Student: The target is thioredoxin from bacteria, and the binder is a nanobody of 123 residues. I'll number each chain sequentially from its first residue.

Target, thioredoxin: MAQDAKYVTLTDSNFEQEVLKSDVPVLVDFWAAWCGPCRVIAPVIDELAEEFEGRAKVAKMDVDHNPQTPMAYGIRSIPTLLFFKDGQVVDQMIGGSPSMKKALAAKLEALTAQATA

Starting nanobody: QVQLQESGGGLVQAGGSLRLSCTASGRISFISAMGWFRQAPGKDREFVAAIRSIGGDTDNAGSVKGRFTISRDNAKNTVYLQMNSLKPEDTAVYYCAALVPGEDNPGVDEYYWGQGTQVTVSS

The two are predicted to dock like this:
């Protein structure tokens, strides 16, 4: 399903430009292909990326293939979701369930309201 | 808690082969996946290969495709890395890793790491 998704694929090379220098809030999903709970929330991440297109950036980083950034942010369990605003982590959610979309959307909505005000 | 024990590292000539093993022990109710990473001096850790416990799907880094094969023996909680056509660039400490469901948080998988085994490929 990622072929049509509106999320940004992050690497250690583009993290600064795509996340830290973003003009809008960014939700970063740290994940791995072999992680069961990560696969469970993948559809939620896809939905949020589409819903917030243009207002917030939804992005994913594969921690197995991008070792620098997860180490810098102390990512030891996955999925870990970090919320960025103005280049800083401002919120997080650790772990995932299929019912978490409402909580994630509420956090993103609050951040986009502050940014556009 | 899970302990990982690597074995099979050593010194080998370029073009040669080695087989690494990693056995998991401890409180093992389920392991989601096992795999191998490596770290050469002065470089970042690099993904090498992984295999899922259910279904047996595998993945290899592009730099080792066609040369390294990951496999497993679920009865022994052991994963293997067969390394063929070794190059000096494969010289590194090889770390076994496992993804294990969180004990108190079913919504996460947690990484466990072995202590590493040295592989040295001479030219």
């Amino acid at each position: 399903m990622a072929q049509d998704a509106k999320y940004v694929t992050l690497t250690d090379s583009n993290f600064e430009q795509e996340v830290l220098k973003s003009d809008v809030p960014v939700l970063v999903d740290f994940w791995a292909a072999w992680c069961g709970p990560c696969r469970v929330i993948a559809p939620v991440i896809d939905e949020l990326a589409e819903e917030f297109e243009g207002r917030a950036k939804v992005a994913k980083m594969d921690v197995d293939h991008n070792p620098q950034t997860p180490m810098a942010y102390g990512i030891r369990s996955i999925p870990t979701l970090l919320f960025f605003k103005d280049g800083q982590v401002v919120d997080q959610m650790i772990g995932g369930s299929p019912s978490m979309k409402k909580a994630l959307a509420a956090k993103l909505e609050a951040l986009t309201a502050q940014a556009t005000a | 808690q899970v302990q990982l024990q690597e074995s099979g590292g050593g010194l080998v000539q370029a073009g040669g082969s080695l087989r690494l093993s990693c056995t998991a022990s401890g409180r093992i109710s389920f392991i989601s996946a096992m795999g191998w990473f490596r770290q050469a001096p002065g470089k970042d850790r690099e993904f090498v290969a992984a295999i899922r416990s259910i279904g047996g799907d595998t993945d290899n880094a592009g730099s080792v495709k066609g040369r390294f094969t990951i496999s497993r023996d679920n009865a022994k909680n052991t994963v293997y890395l067969q390394m063929n056509s070794l190059k000096p660039e494969d010289t590194a400490v090889y770390y076994c890793a496992a993804l294990v469901p969180g004990e108190d948080n079913p919504g996460v998988d947690e990484y466990y790491w072995g202590q590493g085994t040295q592989v040295t490929v001479s030219s």

Student: Where does the nanobody sit?

Tutor: Around the target's W34, C35, G36 and P37, beside the redox-active cysteines. Nearby lie the target's D64, S77, I78, I94 and the G95-G96-S97 loop, with R39 and R76 adding positive charge. In the starting model, the binder's CDR3 supplies much of the contact through L99, G107, V108, D109 and Y111, while CDR2 residues R52, D57 and D59 lie against W34. Structures and rankings alike are computed from modelled interfaces; nothing here has been measured, so real binding is unknown.

Student: First step, in CDR3: L99I/E110P. L99 lies against the target's W34 and C35, and E110 grazes R76 and S77. What happens?

Tutor: The variant is a far poorer predicted binder, so the parent sequence stays. The model no longer places either residue with confidence. One plausible factor is that proline removes E110's negative charge near the target's positive R76, but the pair can't be separated.

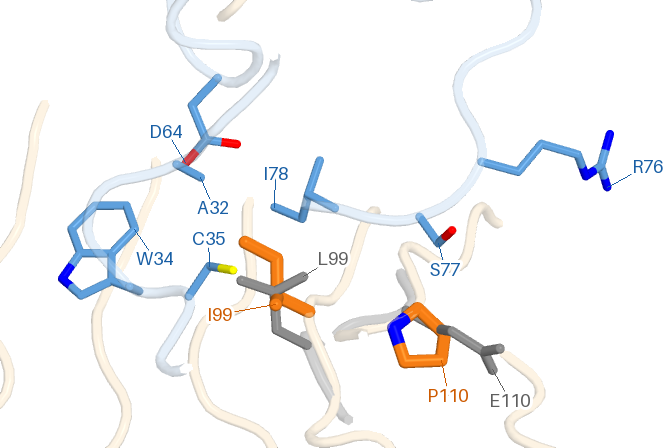
Close-up of L99I/E110P with the target's A32, W34, C35, D64, R76, S77 and I78; the old side chains are gray, the new ones orange and the target's residues blue. Each close-up shows one of several predicted models, with close polar atoms joined by dashes; the text counts only contacts that most of the models share.

Student: Next, R52T/T58E/D59I in CDR2 with Y111S in CDR3?

Tutor: This ranks far worse, and the parent sequence is unchanged. Before the change, R52 and D59 rest on the target's W34, T58 grazes it, and Y111 covers V63 and I78 while hydrogen-bonding to D64. None of the four replacements has a reliable placement. Serine is probably too small to fill tyrosine's place, though four changes came together.

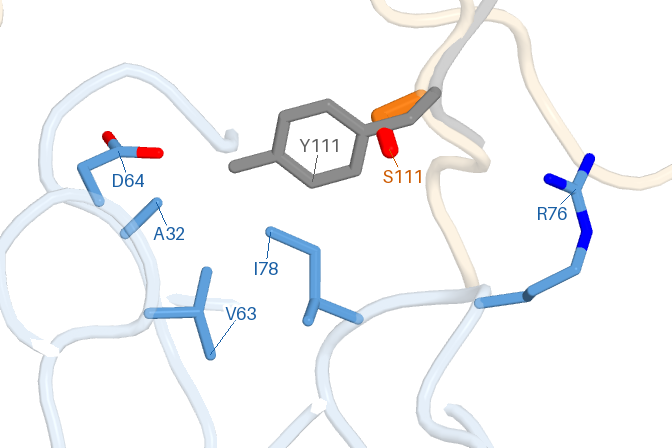
Close-up of Y111S with the target's A32, V63, D64, R76 and I78.

Student: And S32D in CDR1 with D57Y in CDR2?

Tutor: The predictions call it about level, so the parent sequence is kept. S32 only grazes the target's W34, whereas D32 hydrogen-bonds to the backbone of G36. At 57, the aspartate's contact with W34 disappears and tyrosine finds no lasting one. A gain and a loss may simply offset each other.

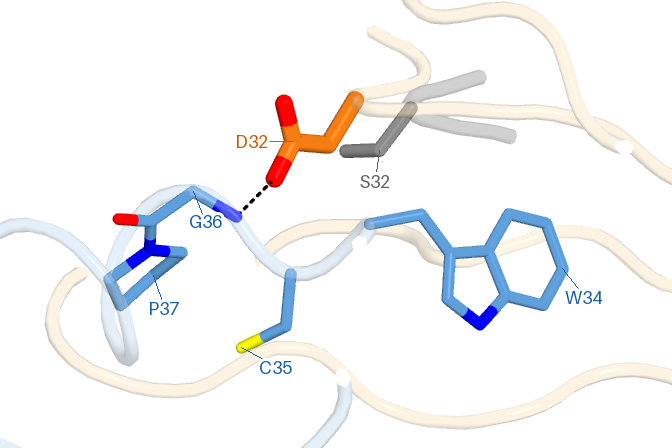
Close-up of S32D with the target's W34, C35, G36 and P37.

Student: The next step is P101R/G107Y, both in CDR3. P101 has no steady contact, and G107 pairs backbone to backbone with the target's G96.

Tutor: It is a better predicted binder and becomes the new parent sequence. R101 now lies against the target's P37. Y107 keeps the backbone pairing and adds contact with G95, G96 and S97. Glycine has no side chain, so tyrosine's broad ring likely helps by covering that loop, but R101 may share the credit.

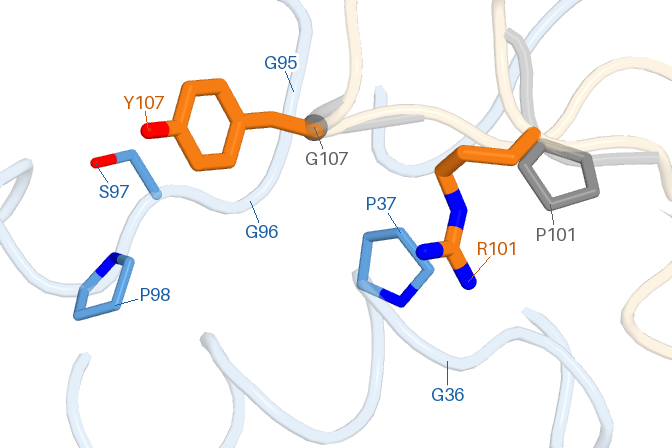
Close-up of P101R/G107Y with the target's G36, P37, G95, G96, S97 and P98.

Student: From that parent, what about D59N in CDR2 with D109H/E110L/Y111F in CDR3?

Tutor: Far worse in the ranking; the parent sequence holds. D59 has no steady contact to lose. D109, however, touches C35 and P37, hydrogen-bonds to G36's backbone and pairs through its own backbone with I78. E110 rests on S77, and Y111 hydrogen-bonds to D64. The model can't place the new residues confidently. Phenylalanine lacks the hydroxyl needed for the D64 bond, which may be part of the cost.

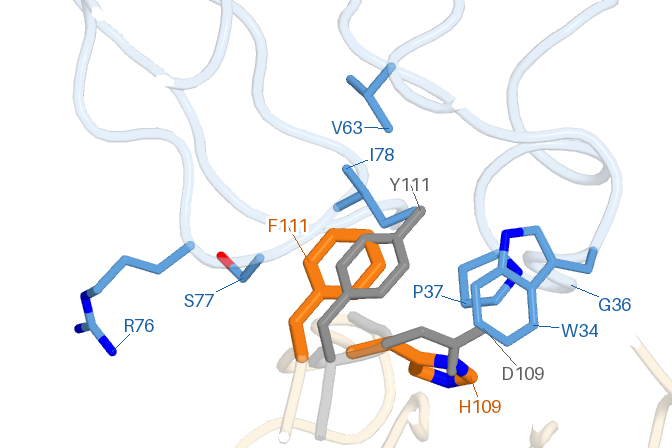
Close-up of D109H/Y111F with the target's W34, G36, P37, V63, R76, S77 and I78.

Student: Then four CDR3 replacements, A97W/R101Q/P106Y/D109V?

Tutor: A far poorer predicted binder, so nothing carries forward. W97 gains contact with the target's W34, and Y106 still only grazes P37, as P106 did. Q101 loses P37. V109 keeps C35 and the backbone pairing with I78, but gives up P37 and the hydrogen bond to G36, which a valine side chain cannot make. That loss is a reasonable suspect, not a proven one.

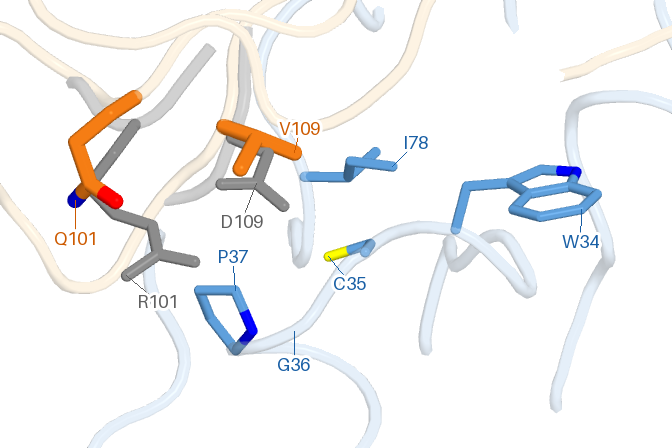
Close-up of R101Q/D109V with the target's W34, C35, G36, P37 and I78.

Student: Now S32Q in CDR1 with G102R in CDR3. S32 just grazes W34, and G102 touches nothing steadily.

Tutor: The pair ranks better and is the new parent sequence. Curiously, neither Q32 nor R102 makes a lasting contact in this model, so the contacts don't explain the improvement.

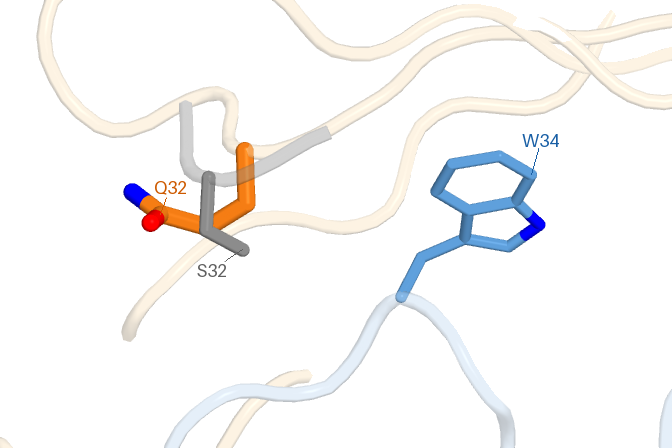
Close-up of S32Q with the target's W34.

Student: What follows from R52T in CDR2 with Y107L/V108D/D109K in CDR3?

Tutor: It ranks far worse, and the parent sequence stays. The parent has R52 on the target's W34, Y107 along G95 to P98, V108 against S77 and I94, and D109 held by C35, P37, G36 and I78. No confident placement survives for the replacements. Putting a charged aspartate beside greasy I94 is probably unfavorable, but any of the four could contribute.

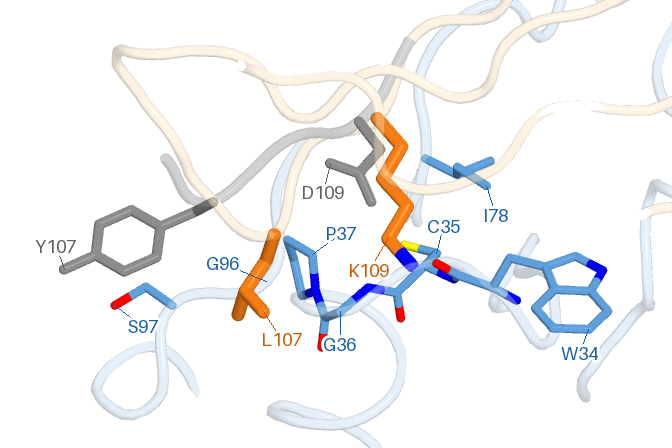
Close-up of Y107L/D109K laid onto the earlier design's pose, with the target's W34, C35, G36, P37, I78, G96 and S97.

Student: How about I54S in CDR2 with Y111M in CDR3?

Tutor: Again a far poorer predicted binder, and the parent sequence remains. Residue 54 has no steady contact before or after. Y111 touches the target's V63 and I78, hydrogen-bonds to D64 and pairs with R76's backbone; M111 only grazes R76. D109 also loses C35 and G36. Methionine can't replace the hydroxyl's bond to D64, a likely cost in this setting.

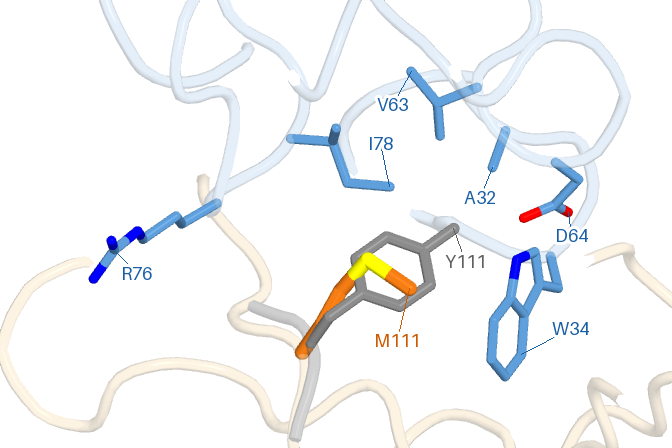
Close-up of Y111M with the target's A32, W34, V63, D64, R76 and I78.

Student: Next is D57K in CDR2 with L99I/Y107D/Y111L in CDR3.

Tutor: This one ranks worse, though not drastically, so the parent sequence stands. K57 loses a light touch on the target's W34, and I99 keeps W34 and C35 but not I78. L111 retains V63 and I78 and gains W34, yet loses the D64 bond. D107 keeps only G96 from the loop contacts. Aspartate lacks tyrosine's aromatic surface, which may matter here, but the effects are mixed together.

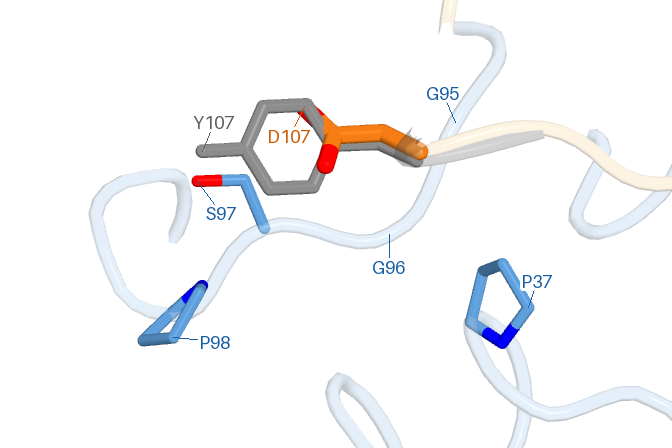
Close-up of Y107D with the target's P37, G95, G96, S97 and P98.

Student: And L99G/Y111M, both in CDR3?

Tutor: A poorer predicted binder; the parent sequence is retained. L99 had covered the target's W34, C35 and I78, while G99 merely grazes W34. M111 now rests on W34 but gives up V63, I78, D64 and R76. Glycine has no side chain to fill leucine's place, a likely part of the loss.

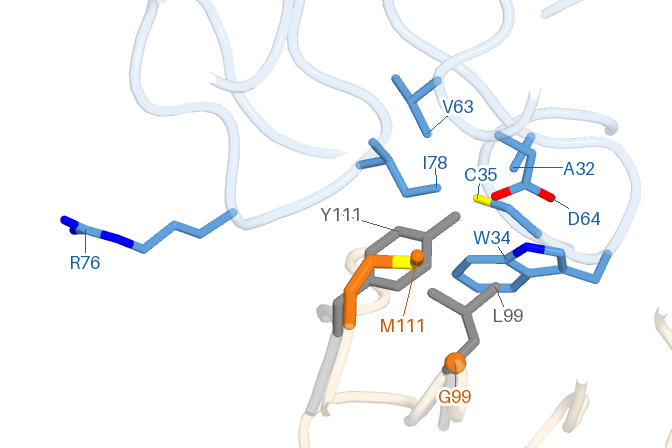
Close-up of L99G/Y111M with the target's A32, W34, C35, V63, D64, R76 and I78.

Student: Then F30G/A33G in CDR1 with V108A/Y111M in CDR3?

Tutor: It ranks better and becomes the new parent sequence. G30 has no steady contact, as before; G33 and A108 touch the target more lightly than their predecessors. M111 swaps its old partners for W34. Elsewhere, D57 forms a salt bridge with the target's R39, R52 also reaches R39, and R102 hydrogen-bonds to S77. The new pairing of opposite charges may outweigh the lost contacts. Y111M's effect evidently depends on its surroundings.

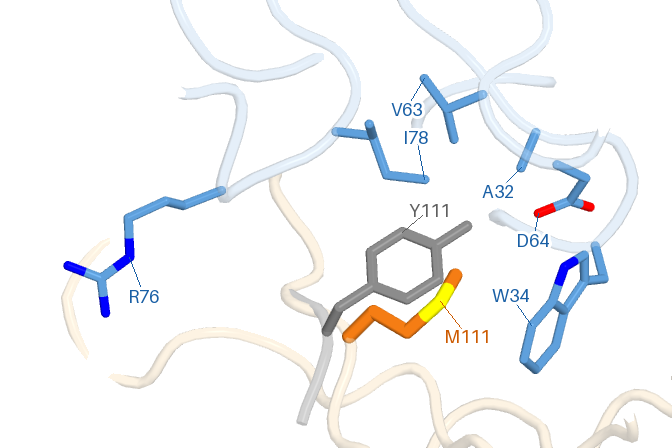
Close-up of Y111M with the target's A32, W34, V63, D64, R76 and I78.

Student: What if G33A and M111Y restore the earlier residues, alongside Y107G/A108F?

Tutor: The result is a far poorer predicted binder, and the parent sequence holds. A33 regains W34, Y111 recovers its former contacts, and F108 lies against S77, I94 and G95. But G107 keeps only the backbone pairing with G96, and the binder's D57 and R102 lose their bonds to R39 and S77. Losing tyrosine's cover over the glycine loop probably hurts, though no single change is isolated.

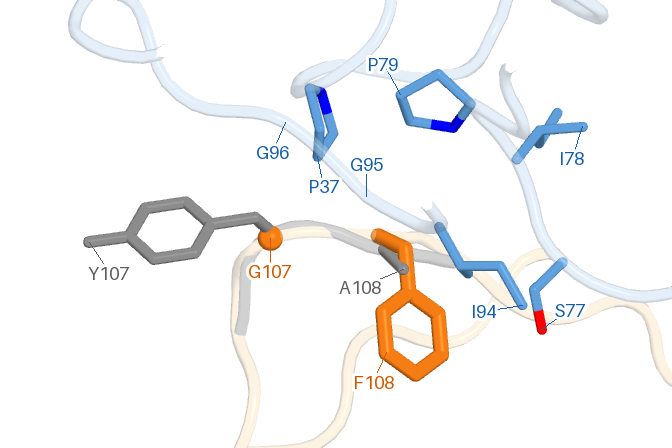
Close-up of Y107G/A108F with the target's P37, S77, I78, P79, I94, G95 and G96.

Student: Next, R52Q in CDR2 with Y107F/A108Q/D109S in CDR3?

Tutor: Far worse in the predictions; the parent sequence stays. R52 had contacted W34 and R39 and hydrogen-bonded to W34's backbone, despite sharing R39's charge. Y107 covered the G95-S97 loop, A108 sat lightly near I94, and D109 touched P37 and paired with I78. The model can't settle any replacement. A bulkier, polar glutamine probably suits the space by I94 poorly, but the blame is shared.

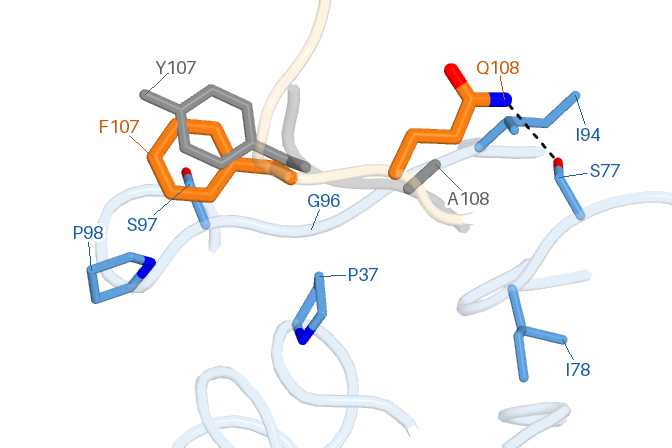
Close-up of Y107F/A108Q with the target's P37, S77, I78, I94, G96, S97 and P98.

Student: And R102G/A108P in CDR3?

Tutor: This ranks far worse, leaving the parent sequence in place. P108 actually sits more firmly on the target's I94 and G95. G102, having no side chain, cannot keep R102's hydrogen bond to S77, a plausible cost. D57's salt bridge with R39, R101's contact with P37 and Y107's backbone pairing with G96 vanish too.

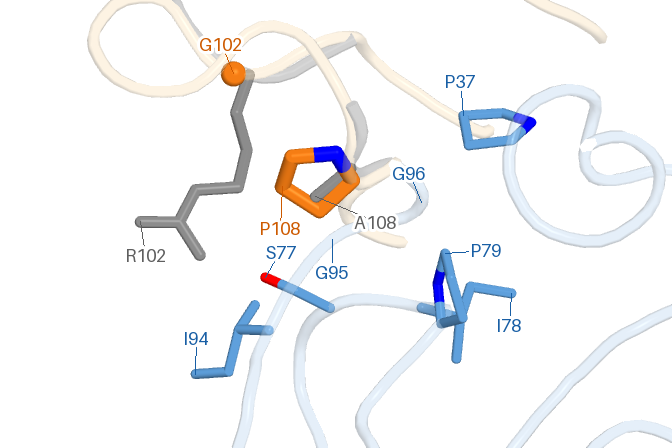
Close-up of R102G/A108P with the target's P37, S77, I78, P79, I94, G95 and G96.

Student: What about D57G in CDR2 with L99Y in CDR3?

Tutor: It is a far poorer predicted binder, so the parent sequence is kept. Y99 still covers W34 and I78 and gains a hydrogen bond to D64, but loses C35. G57 has no charge to pair with the target's R39, and that missing salt bridge may outweigh the new bond.

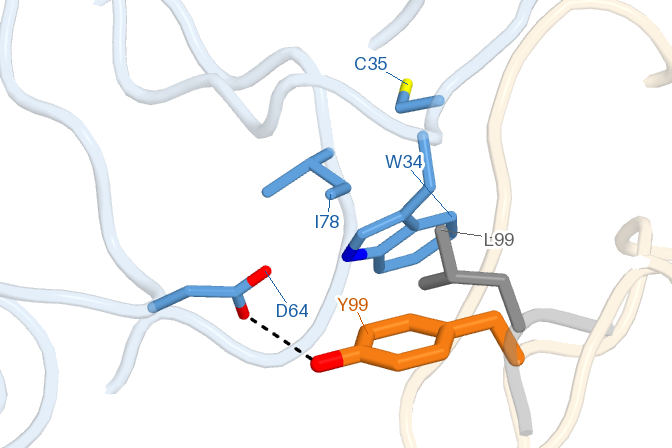
Close-up of L99Y with the target's W34, C35, D64 and I78.

Student: Which design stands at the end?

Tutor: The one set by F30G/A33G/V108A/Y111M, which also carries P101R/G107Y and S32Q/G102R. It ranks far better than the starting nanobody, with a confident predicted interface.

Final nanobody: QVQLQESGGGLVQAGGSLRLSCTASGRISGIQGMGWFRQAPGKDREFVAAIRSIGGDTDNAGSVKGRFTISRDNAKNTVYLQMNSLKPEDTAVYYCAALVRREDNPYADEMYWGQGTQVTVSS

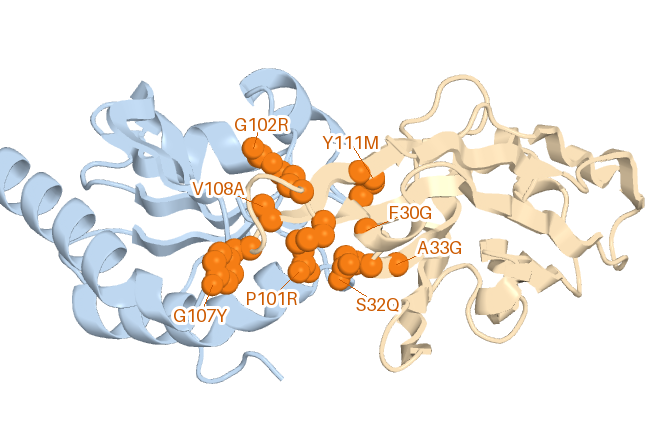
The whole final complex, with the target pale blue, the binder pale orange and the side chains that differ from the start shown as orange spheres.

Student: So what does this target want from a binder?

Tutor: The predictions favor leucine at 99, a greasy side chain over W34, C35 and I78; isoleucine, glycine and tyrosine all appeared in poorer combinations. They favor tyrosine at 107 along the G95-S97 loop, and a small, nonpolar residue at 108, where valine also served earlier. Aspartate at 109 sits by P37 and pairs with I78 through its backbone, and no substitute there fared well. Acidic E110 suits R76, with which it forms a salt bridge in the final model.

Around the rim, they favor arginine at 52, 101 and 102, near W34, P37 and S77, and a negative charge at 57 facing R39. Tyrosine at 57 ranked level before that salt bridge appeared, so its value depends on context. So does 111: tyrosine served earlier designs and methionine the final one, yet methionine also appeared in poorer variants.

Avoid charged or bulky polar groups at 108, and avoid stripping side chains from 99 or 107. Since every step changed several residues, treat these as leads, not isolated effects.